# Editing a minibinder against a Vibrionaceae DUF4174 protein

The target is a DUF4174 domain-containing protein from Vibrionaceae, possibly just one domain of it.

Target sequence: MCRLPLLALIAFSASVASYPAYEPSWTHRSILYFAPSEDEYVRQFLYETLTNECALKERDVVTLVMTHDGFTEPSWLKLEFDVAKLAKIYRIDEEEHTAILIGKDGEEKYRWGKETDWSFINELIDSMPMRQREMRLQGSPCSI

Starting binder, 87 residues: SERELSKAELRKMARAKLNNGVYSKKTRKALKKFFRERLGDDADPDLFADDDDDDDDDDEETARKRARLAGLQLNQMYQRRQAAAAQ

Predicted starting complex, target first:
């Protein structure tokens, strides 16, 4: 097999896979965490995503942190997206910490402030019909 | 792709990503290049002009639709980044 055609196909596939009209590619739930700056609450949230990593991965939750002063995690967020426009679209008060849970259907499910109740968030996700189907197919390996 | 996209489908995609998207100026430039290469003379010149429009038809329904589009774009970009990292 010629290696050059394979590499070209991979590059092409990545470009084609970016169009949203024919791929309802809602494979993840998202938590968008908006804050004024990279402060102690942002650092606490990031730490908590690490300590809750197994539960988040089990539920296909990704976390996206964005601050008004230009910090993002992942760092590619600010390279690919206009963070100020995202904040405006989600109607974020730039002086407050606001977190938003977005489901696999793209709908905002819940919105909260600077501190996260992970037990409540996990229970909320587990109550969703699509999540209950996932649990029947996959189990819940990260249960304590 | 497994299905060929018509020029009409490509124009619809370009409008969705360029007209109301939340991408950075750098990413919008890359998207413009991608669609221009595929649409050629069929590209809508108004869509590919430089713009700084962040003003807004911000009624409640439009705002909700823009939020859903933003969420979709974020979700898709995360998938692309994860796929690239796995290689």
């Amino acid at each position: 097999m010629c290696r050059l055609p394979l590499l070209a196909l991979i590059a092409f596939s990545a470009s084609v896979a970016s169009y949203p009209a024919y791929e309802p590619s809602w494979t993840h739930r998202s938590i968008l965490y908006f804050a004024p700056s990279e402060d102690e609450y942002v650092r606490q949230f990031l730490y908590e995503t690490l300590t809750n990593e197994c539960a988040l991965k089990e539920r296909d939750v990704v976390t996206l942190v964005m601050t008004h002063d230009g910090f993002t995690e992942p760092s590619w967020l600010k390279l690919e997206f206009d963070v100020a426009k995202l904040a405006k679209i989600y109607r974020i008060d730039e002086e407050e910490h606001t977190a938003i849970l977005i489901g696999k259907d793209g709908e905002e499910k819940y919105r909260w402030g600077k501190e996260t109740d992970w037990s409540f968030i996990n229970e909320l996700i587990d109550s969703m019909p699509m999540r209950q189907r996932e649990m029947r197919l996959q189990g819940s390996p990260c249960s304590i | 792709s497994e299905r060929e996209l018509s020029k009409a489908e490509l124009r619809k995609m370009a409008r969705a990503k360029l007209n109301n998207g939340v991408y950075s100026k750098k990413t919008r430039k890359a998207l413009k290049k991608f669609f221009r290469e595929r649409l050629g003379d069929d590209a809508d010149p108004d869509l590919f002009a430089d713009d700084d429009d962040d003003d807004d038809d911000d009624d409640e329904e439009t705002a909700r639709k823009r939020a859903r589009l933003a969420g979709l774009q974020l979700n898709q970009m995360y998938q692309r980044r994860q796929a690239a990292a796995a290689q």

The target's site combines nonpolar and aromatic residues (W26, L32, L64, W76, F81, L86, I89, Y90) with charged ones (E80, K85, K88, R91, E107). The binder meets it with its third helix, loops and parts of two other helices. All structures and binding outcomes here are computed, and none has been checked by experiment.

Each round edits the working design, the best so far. Residues are the binder's unless assigned to the target.

## Round 1

Problem: R38 has no steady contact, D54's backbone hydrogen-bonds to target K88, and A67 packs on and hydrogen-bonds to target Y90. What does R38A/D54N/A67L do?

Solution: The predicted effect is strongly negative, with no reliable pose. Leucine may crowd the spot where alanine fits, though the edits cannot be separated.

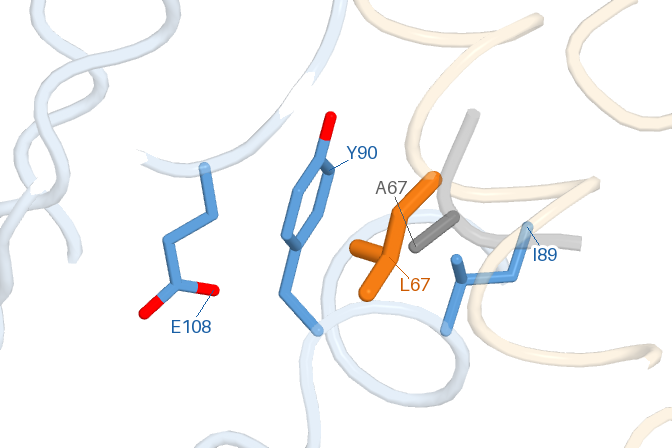
A67L beside target I89, Y90 and E108, with the old side chain gray, the new one orange and target residues blue. Throughout, dashed lines are the polar contacts of just the one model drawn; the text counts only contacts that most of the models share.

## Round 2

Problem: E9 grazes target Y22, L74 nestles among target L32, L64, F81 and L86, and Q79 hydrogen-bonds to target S25 and T27. How does E9M/L74F/Q79R fare?

Solution: The calculation strongly disfavors it and finds no dependable complex. A rigid ring may overfill leucine's pocket, and arginine may not reproduce glutamine's bonds.

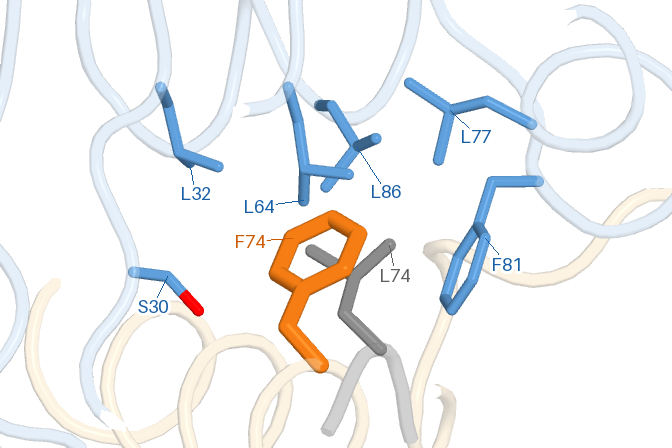
L74F among target L32, L64, F81 and L86.

## Round 3

Problem: V22 rests on target F81 and L86 and bonds backbone to backbone with target D82, while R64 forms a salt bridge with target E107. What follows from V22G/R64K?

Solution: The variant is predicted to bind more weakly. G22 keeps only the backbone bond, K64 finds no steady partner, and in the shifted pose R68 also loses its bridge to target E107. Lost packing and lost charge pairing probably both contribute.

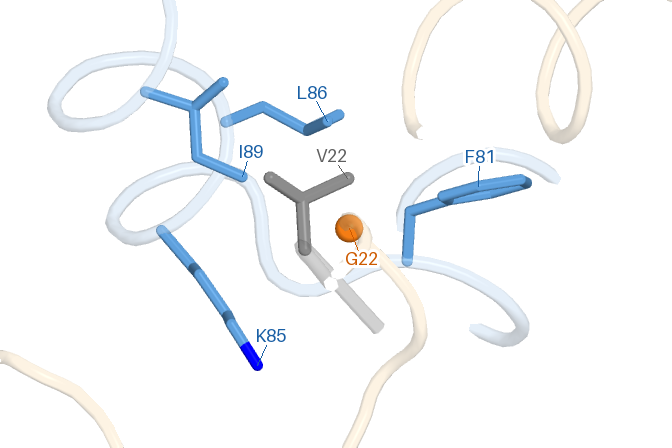
V22G near target F81, K85 and L86.

## Round 4

Problem: S24 hydrogen-bonds to the backbone of target L79 and E80, R66 leans on target I89, and R68 binds target E107 and the backbone of target D105. What about S24N/R66S/R68Y?

Solution: This is a large predicted loss, leaving no trustworthy pose. Tyrosine lacks arginine's charge, and asparagine may be too long for serine's close approach.

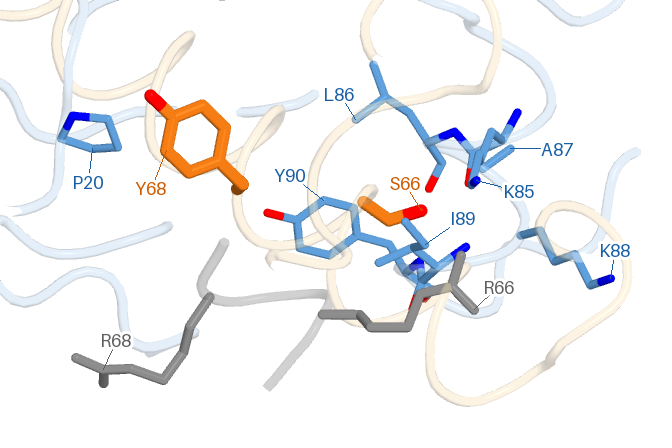
R68Y and R66S laid onto the earlier pose, with target K85, K88, I89 and Y90.

## Round 5

Problem: E9 is peripheral, R68 pairs with target E107, and A70 lies against target Y90. How does E9D/R68V/A70Q compare?

Solution: It is predicted to be highly deleterious, and its placement is uncertain. Valine cannot supply arginine's polar bonds, and glutamine may need more room than position 70 offers.

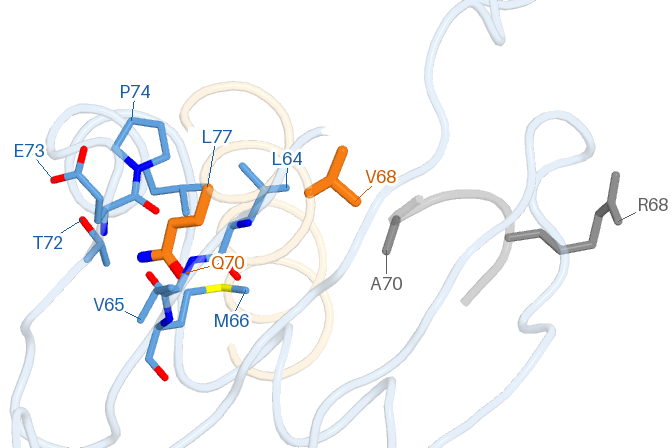
R68V and A70Q laid onto the earlier pose, with target L64, M66, P74 and L77.

## Round 6

Problem: With E9 still skimming target Y22, R68 bridging to target E107 and A70 on target Y90, what does E9Q/R68Q/A70I do?

Solution: The calculation disfavors it heavily, again without a credible pose. Polar and nonpolar replacements for A70 fare alike, suggesting a size limit, but losing R68 could explain both results.

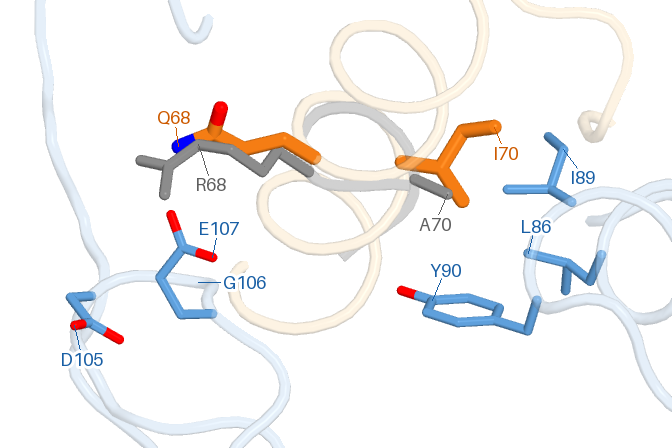
R68Q and A70I on the earlier pose, near target I89, Y90, D105 and E107.

## Round 7

Problem: R3 packs on target Y22, L5 on target Y19, and D58's backbone bonds to target R91. What comes of R3I/L5I/D58Y?

Solution: The change is predicted to be neutral. The pose shifts, I3 and I5 make backbone bonds with target L4 and C2 respectively, and Y58 has no lasting contact. These outlying contacts appear interchangeable.

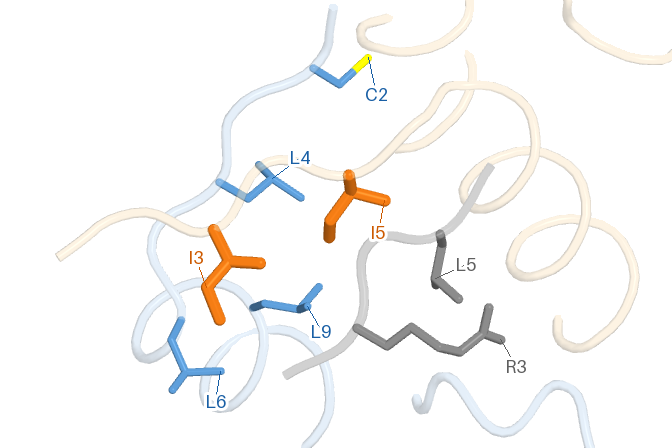
L5I and R3I near target C2, L4 and L6, with the old binder laid onto the new pose.

## Round 8

Problem: D53, A63 and Q73 only brush target K85, R91 and F81, respectively. What is the effect of D53E/A63Q/Q73R?

Solution: A large loss is predicted, with no settled pose. Such faint original contacts do not explain it.

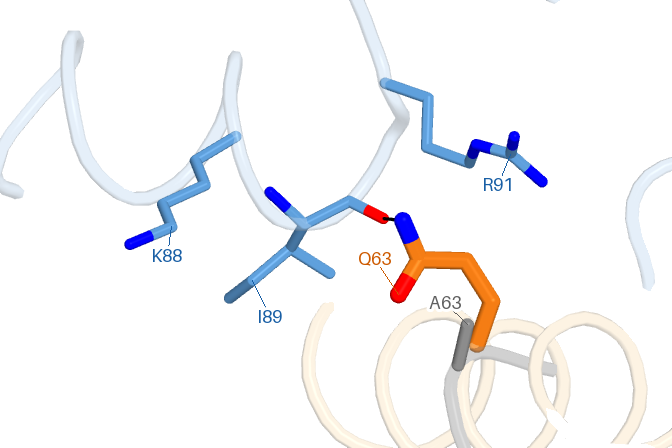
A63Q beside target K88, I89 and R91.

## Round 9

Problem: Y23 lies on target F81, R66 on target I89 and L72 on target W26. How does Y23R/R66D/L72A fare?

Solution: The predicted effect is negative, and the binder adopts a different pose. A72 still meets target W26, but R23 has no steady contact and D66 hardly reaches target I89. Reduced nonpolar packing is a plausible cause.

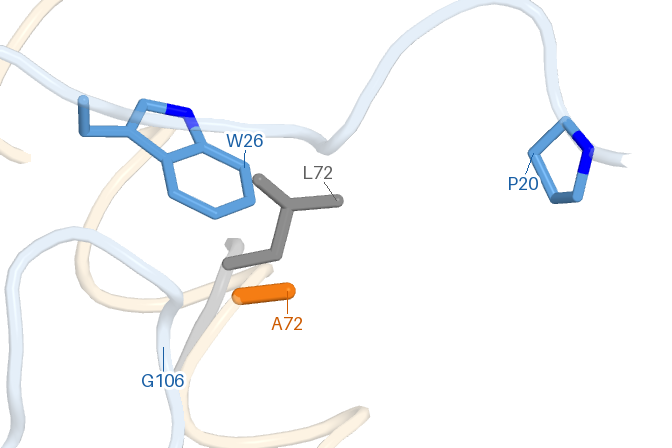
L72A with target P20, W26 and G106.

## Round 10

Problem: S1 skims target V16 and Y19, while R81 packs on target W76 and forms a salt bridge with target E80. What does S1H/R81F change?

Solution: Predicted binding is about the same. In a shifted pose, H1 has no steady contact and F81 packs on both of arginine's partners. That packing, or a new bridge from E60 to target R91, may offset the lost charge pair.

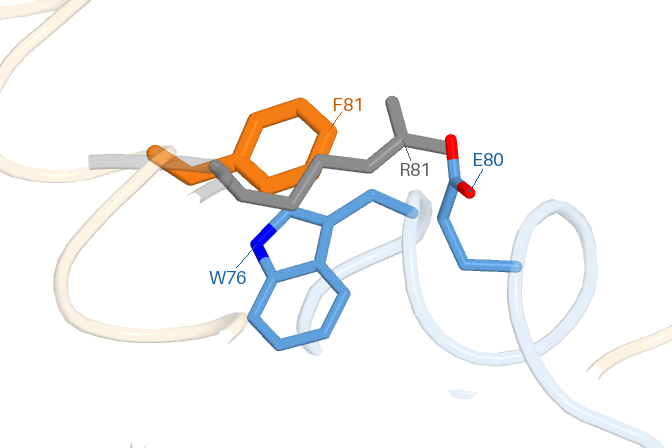
R81F against target W76 and E80.

## Round 11

Problem: V22 contacts target F81, D82 and L86, and N75 packs on target W26 and bonds to the backbone of target H28. What happens with V22N/N75M?

Solution: The pair is predicted to be deleterious. M75 packs on target W26, S30 and V62 but gives up the hydrogen bond. N22 disengages, Y23 loses its packing and S24 its hydrogen bonds, suggesting that valine anchors this loop.

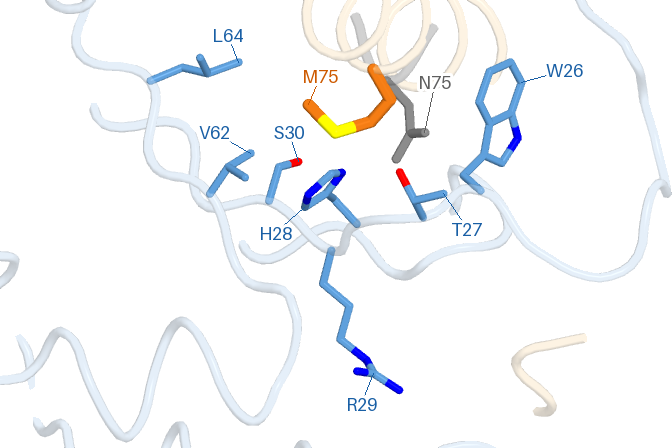
N75M among target W26, H28, S30 and V62.

## Round 12

Problem: R38 has no steady partner, and G71's backbone hydrogen-bonds to target Y90. How does R38L/G71A compare?

Solution: The calculation favors it, and it becomes the working design. The pose shifts: L38 packs on target F12, A71 trades the bond for packing on target W26 and I102, and N75 and Y78 gain contacts with target H28. Alanine's methyl probably fills a gap and steadies the helix, though either edit could drive the gain.

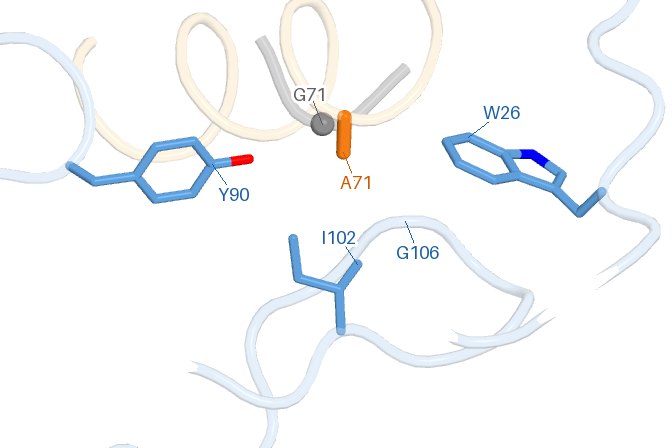
G71A among target W26, Y90, I102 and G106.

## Round 13

Problem: L10 grazes target Y19, and A70 now sits against target I89. What does L10F/A70E do?

Solution: The predicted loss is large, and no convincing pose emerges. Glutamate may force bulk and charge into a tight nonpolar spot. R68 is intact this time, adding to the suspicion that position 70 needs a small residue.

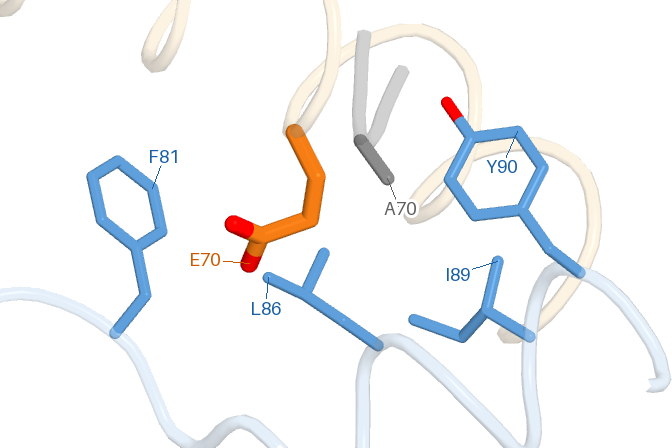
A70E near target F81, L86, I89 and Y90.

## Round 14

Problem: A67 packs on and bonds to target Y90, and Q73 barely reaches target F81. What follows from A67M/Q73R?

Solution: The variant is predicted to bind far more weakly. M67 keeps the bond and spreads over target I89, Y90 and R91, and R73 packs on target F81, but V22 loses its hold. The longer side chains may push the binder off that anchor.

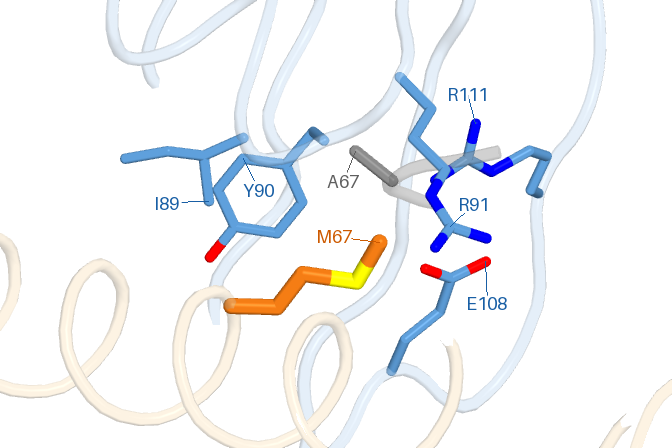
A67M near target I89, Y90 and R91, with the old binder laid onto the new pose.

## Round 15

Problem: V22 and L74 both pack on target F81 and L86, and N75 hydrogen-bonds to target H28. What about V22A/L74H/N75I?

Solution: The predicted effect is severely negative, with no reliable complex. Likely costs include thinner packing at 22, a polar ring in the nonpolar pocket at 74, and lost hydrogen bonds at 75.

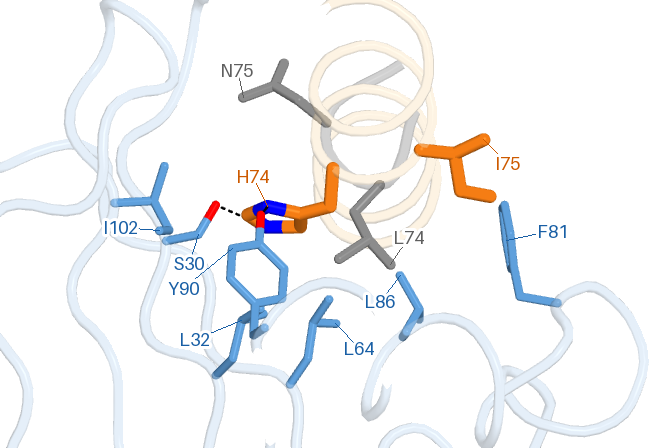
L74H and N75I with target L32, L64, F81 and L86.

## Round 16

Problem: Y23 rests on target F81, D55 forms a salt bridge with target K85, and L72 touches target P24 and W26. How does Y23L/D55Y/L72Y fare?

Solution: The calculation shows no clear preference, so the working design stays. L23 still packs on target F81, Y55 on target K88 and I89, and Y72 on target E23 and W26. These positions seem to accept varied side chains that preserve packing.

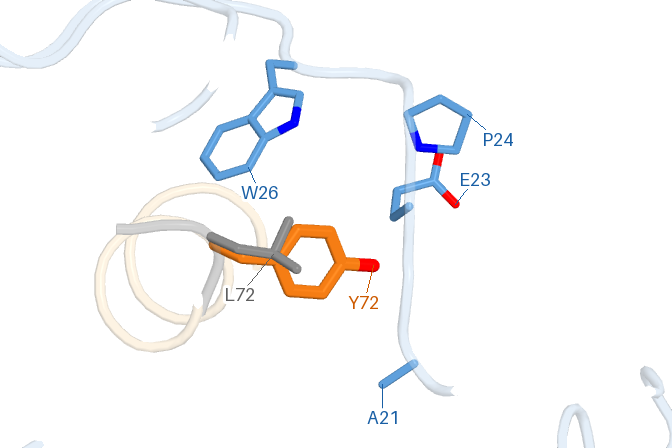
L72Y beside target E23, P24 and W26.

## Round 17

Problem: L5 packs on target Y19, L10 grazes it, and D56 lightly touches target K88 and R91. What comes of L5F/L10V/D56S?

Solution: The predicted effect is negligible. F5 only brushes target A21, V10 and S56 have no steady contacts, and the shifted pose brings K17 onto target Y19. The original contacts probably contribute little.

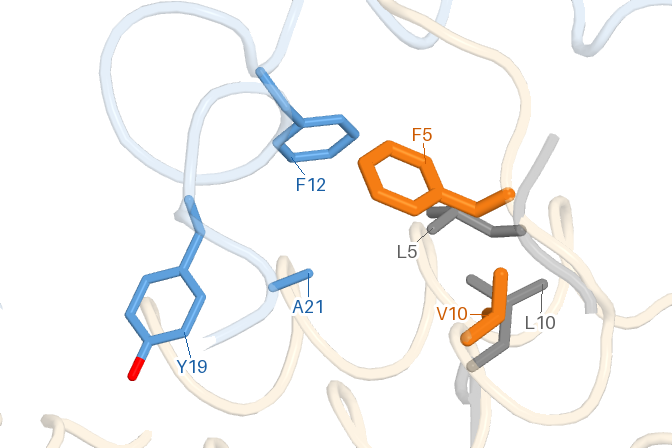
L5F and L10V near target F12, Y19 and A21.

## Round 18

Problem: V22 sits on target F81 and L86, A67 on target Y90, and Q79 bonds to target S25 and T27. What does V22A/A67L/Q79I do?

Solution: It is strongly disfavored by the calculation, which yields no dependable pose. Shrinking 22 and enlarging 67 echo earlier losses, and isoleucine cannot make glutamine's side-chain hydrogen bonds, so any of the edits may be responsible.

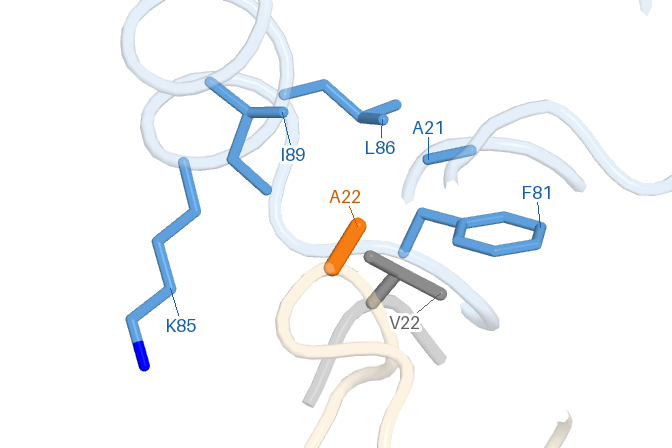
V22A near target F81, L86 and I89.

## Round 19

Problem: A16 has no steady contact, D55 pairs with target K85, and A63 barely meets target R91. How does A16D/D55L/A63R compare?

Solution: It is predicted to be beneficial and becomes the working design. D16 stays unengaged, L55 packs on target K85 and K88, and R63 bonds to the backbone of target I89 and packs on target R91. The shifted pose also brings G21 and V22 onto target K85. These contacts apparently outweigh the lost salt bridge and the like charges near target K85 and R91, though no edit is isolated.

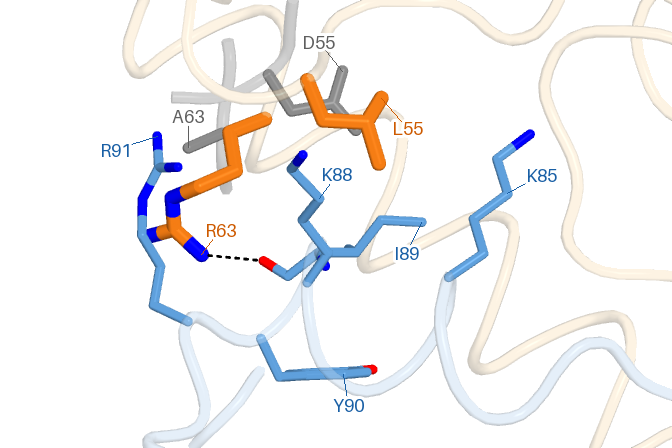
D55L and A63R with target K85, K88, I89 and R91.

## What this target wants

The best design carries R38L/G71A from round 12 and A16D/D55L/A63R from round 19. It is predicted to bind far more tightly than the start, with a confidently modelled interface.

Final sequence: SERELSKAELRKMARDKLNNGVYSKKTRKALKKFFRELLGDDADPDLFADDDDDLDDDDEETRRKRARLAALQLNQMYQRRQAAAAQ

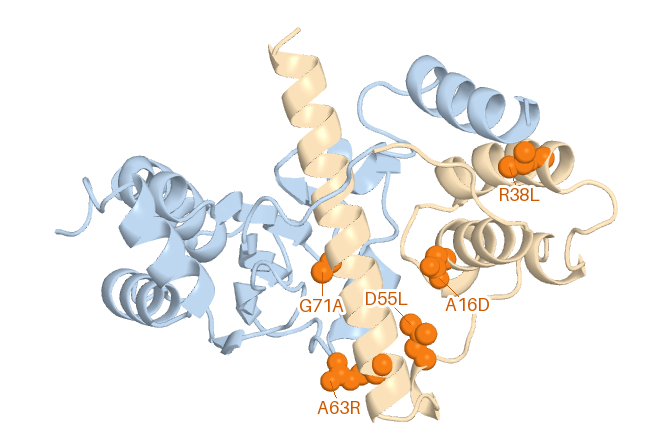
The final complex, target pale blue and binder pale orange, with side chains that differ from the start as orange spheres.

Every round combines edits, so preferences at single positions are inferences. The predictions favor a closely fitted third helix: small alanines at 67, 70 and 71, and leucine at 74 in the pocket of target L32, L64, F81 and L86. M77 and Y78, never edited, extend the packing to target W76. Alongside, valine at 22 and serine at 24 appear to hold their loop against target residues 79 to 86.

Around this core, the calculation favors N75 and Q79 for hydrogen bonds to the target's 25–28 loop, and arginines at 64 and 68 facing target D105 to E107. L55 and R63 appear to suit the target's basic edge through packing and backbone bonding. Positions 23 and 72 seem to accept leucine or tyrosine, 81 tolerates phenylalanine, and the N-terminus is permissive.

The predictions argue against bulk at 67 or 70, rings at 74, arginine at 73, smaller or polar residues at 22, and removing the hydrogen-bonding side chains at 68, 75 and 79.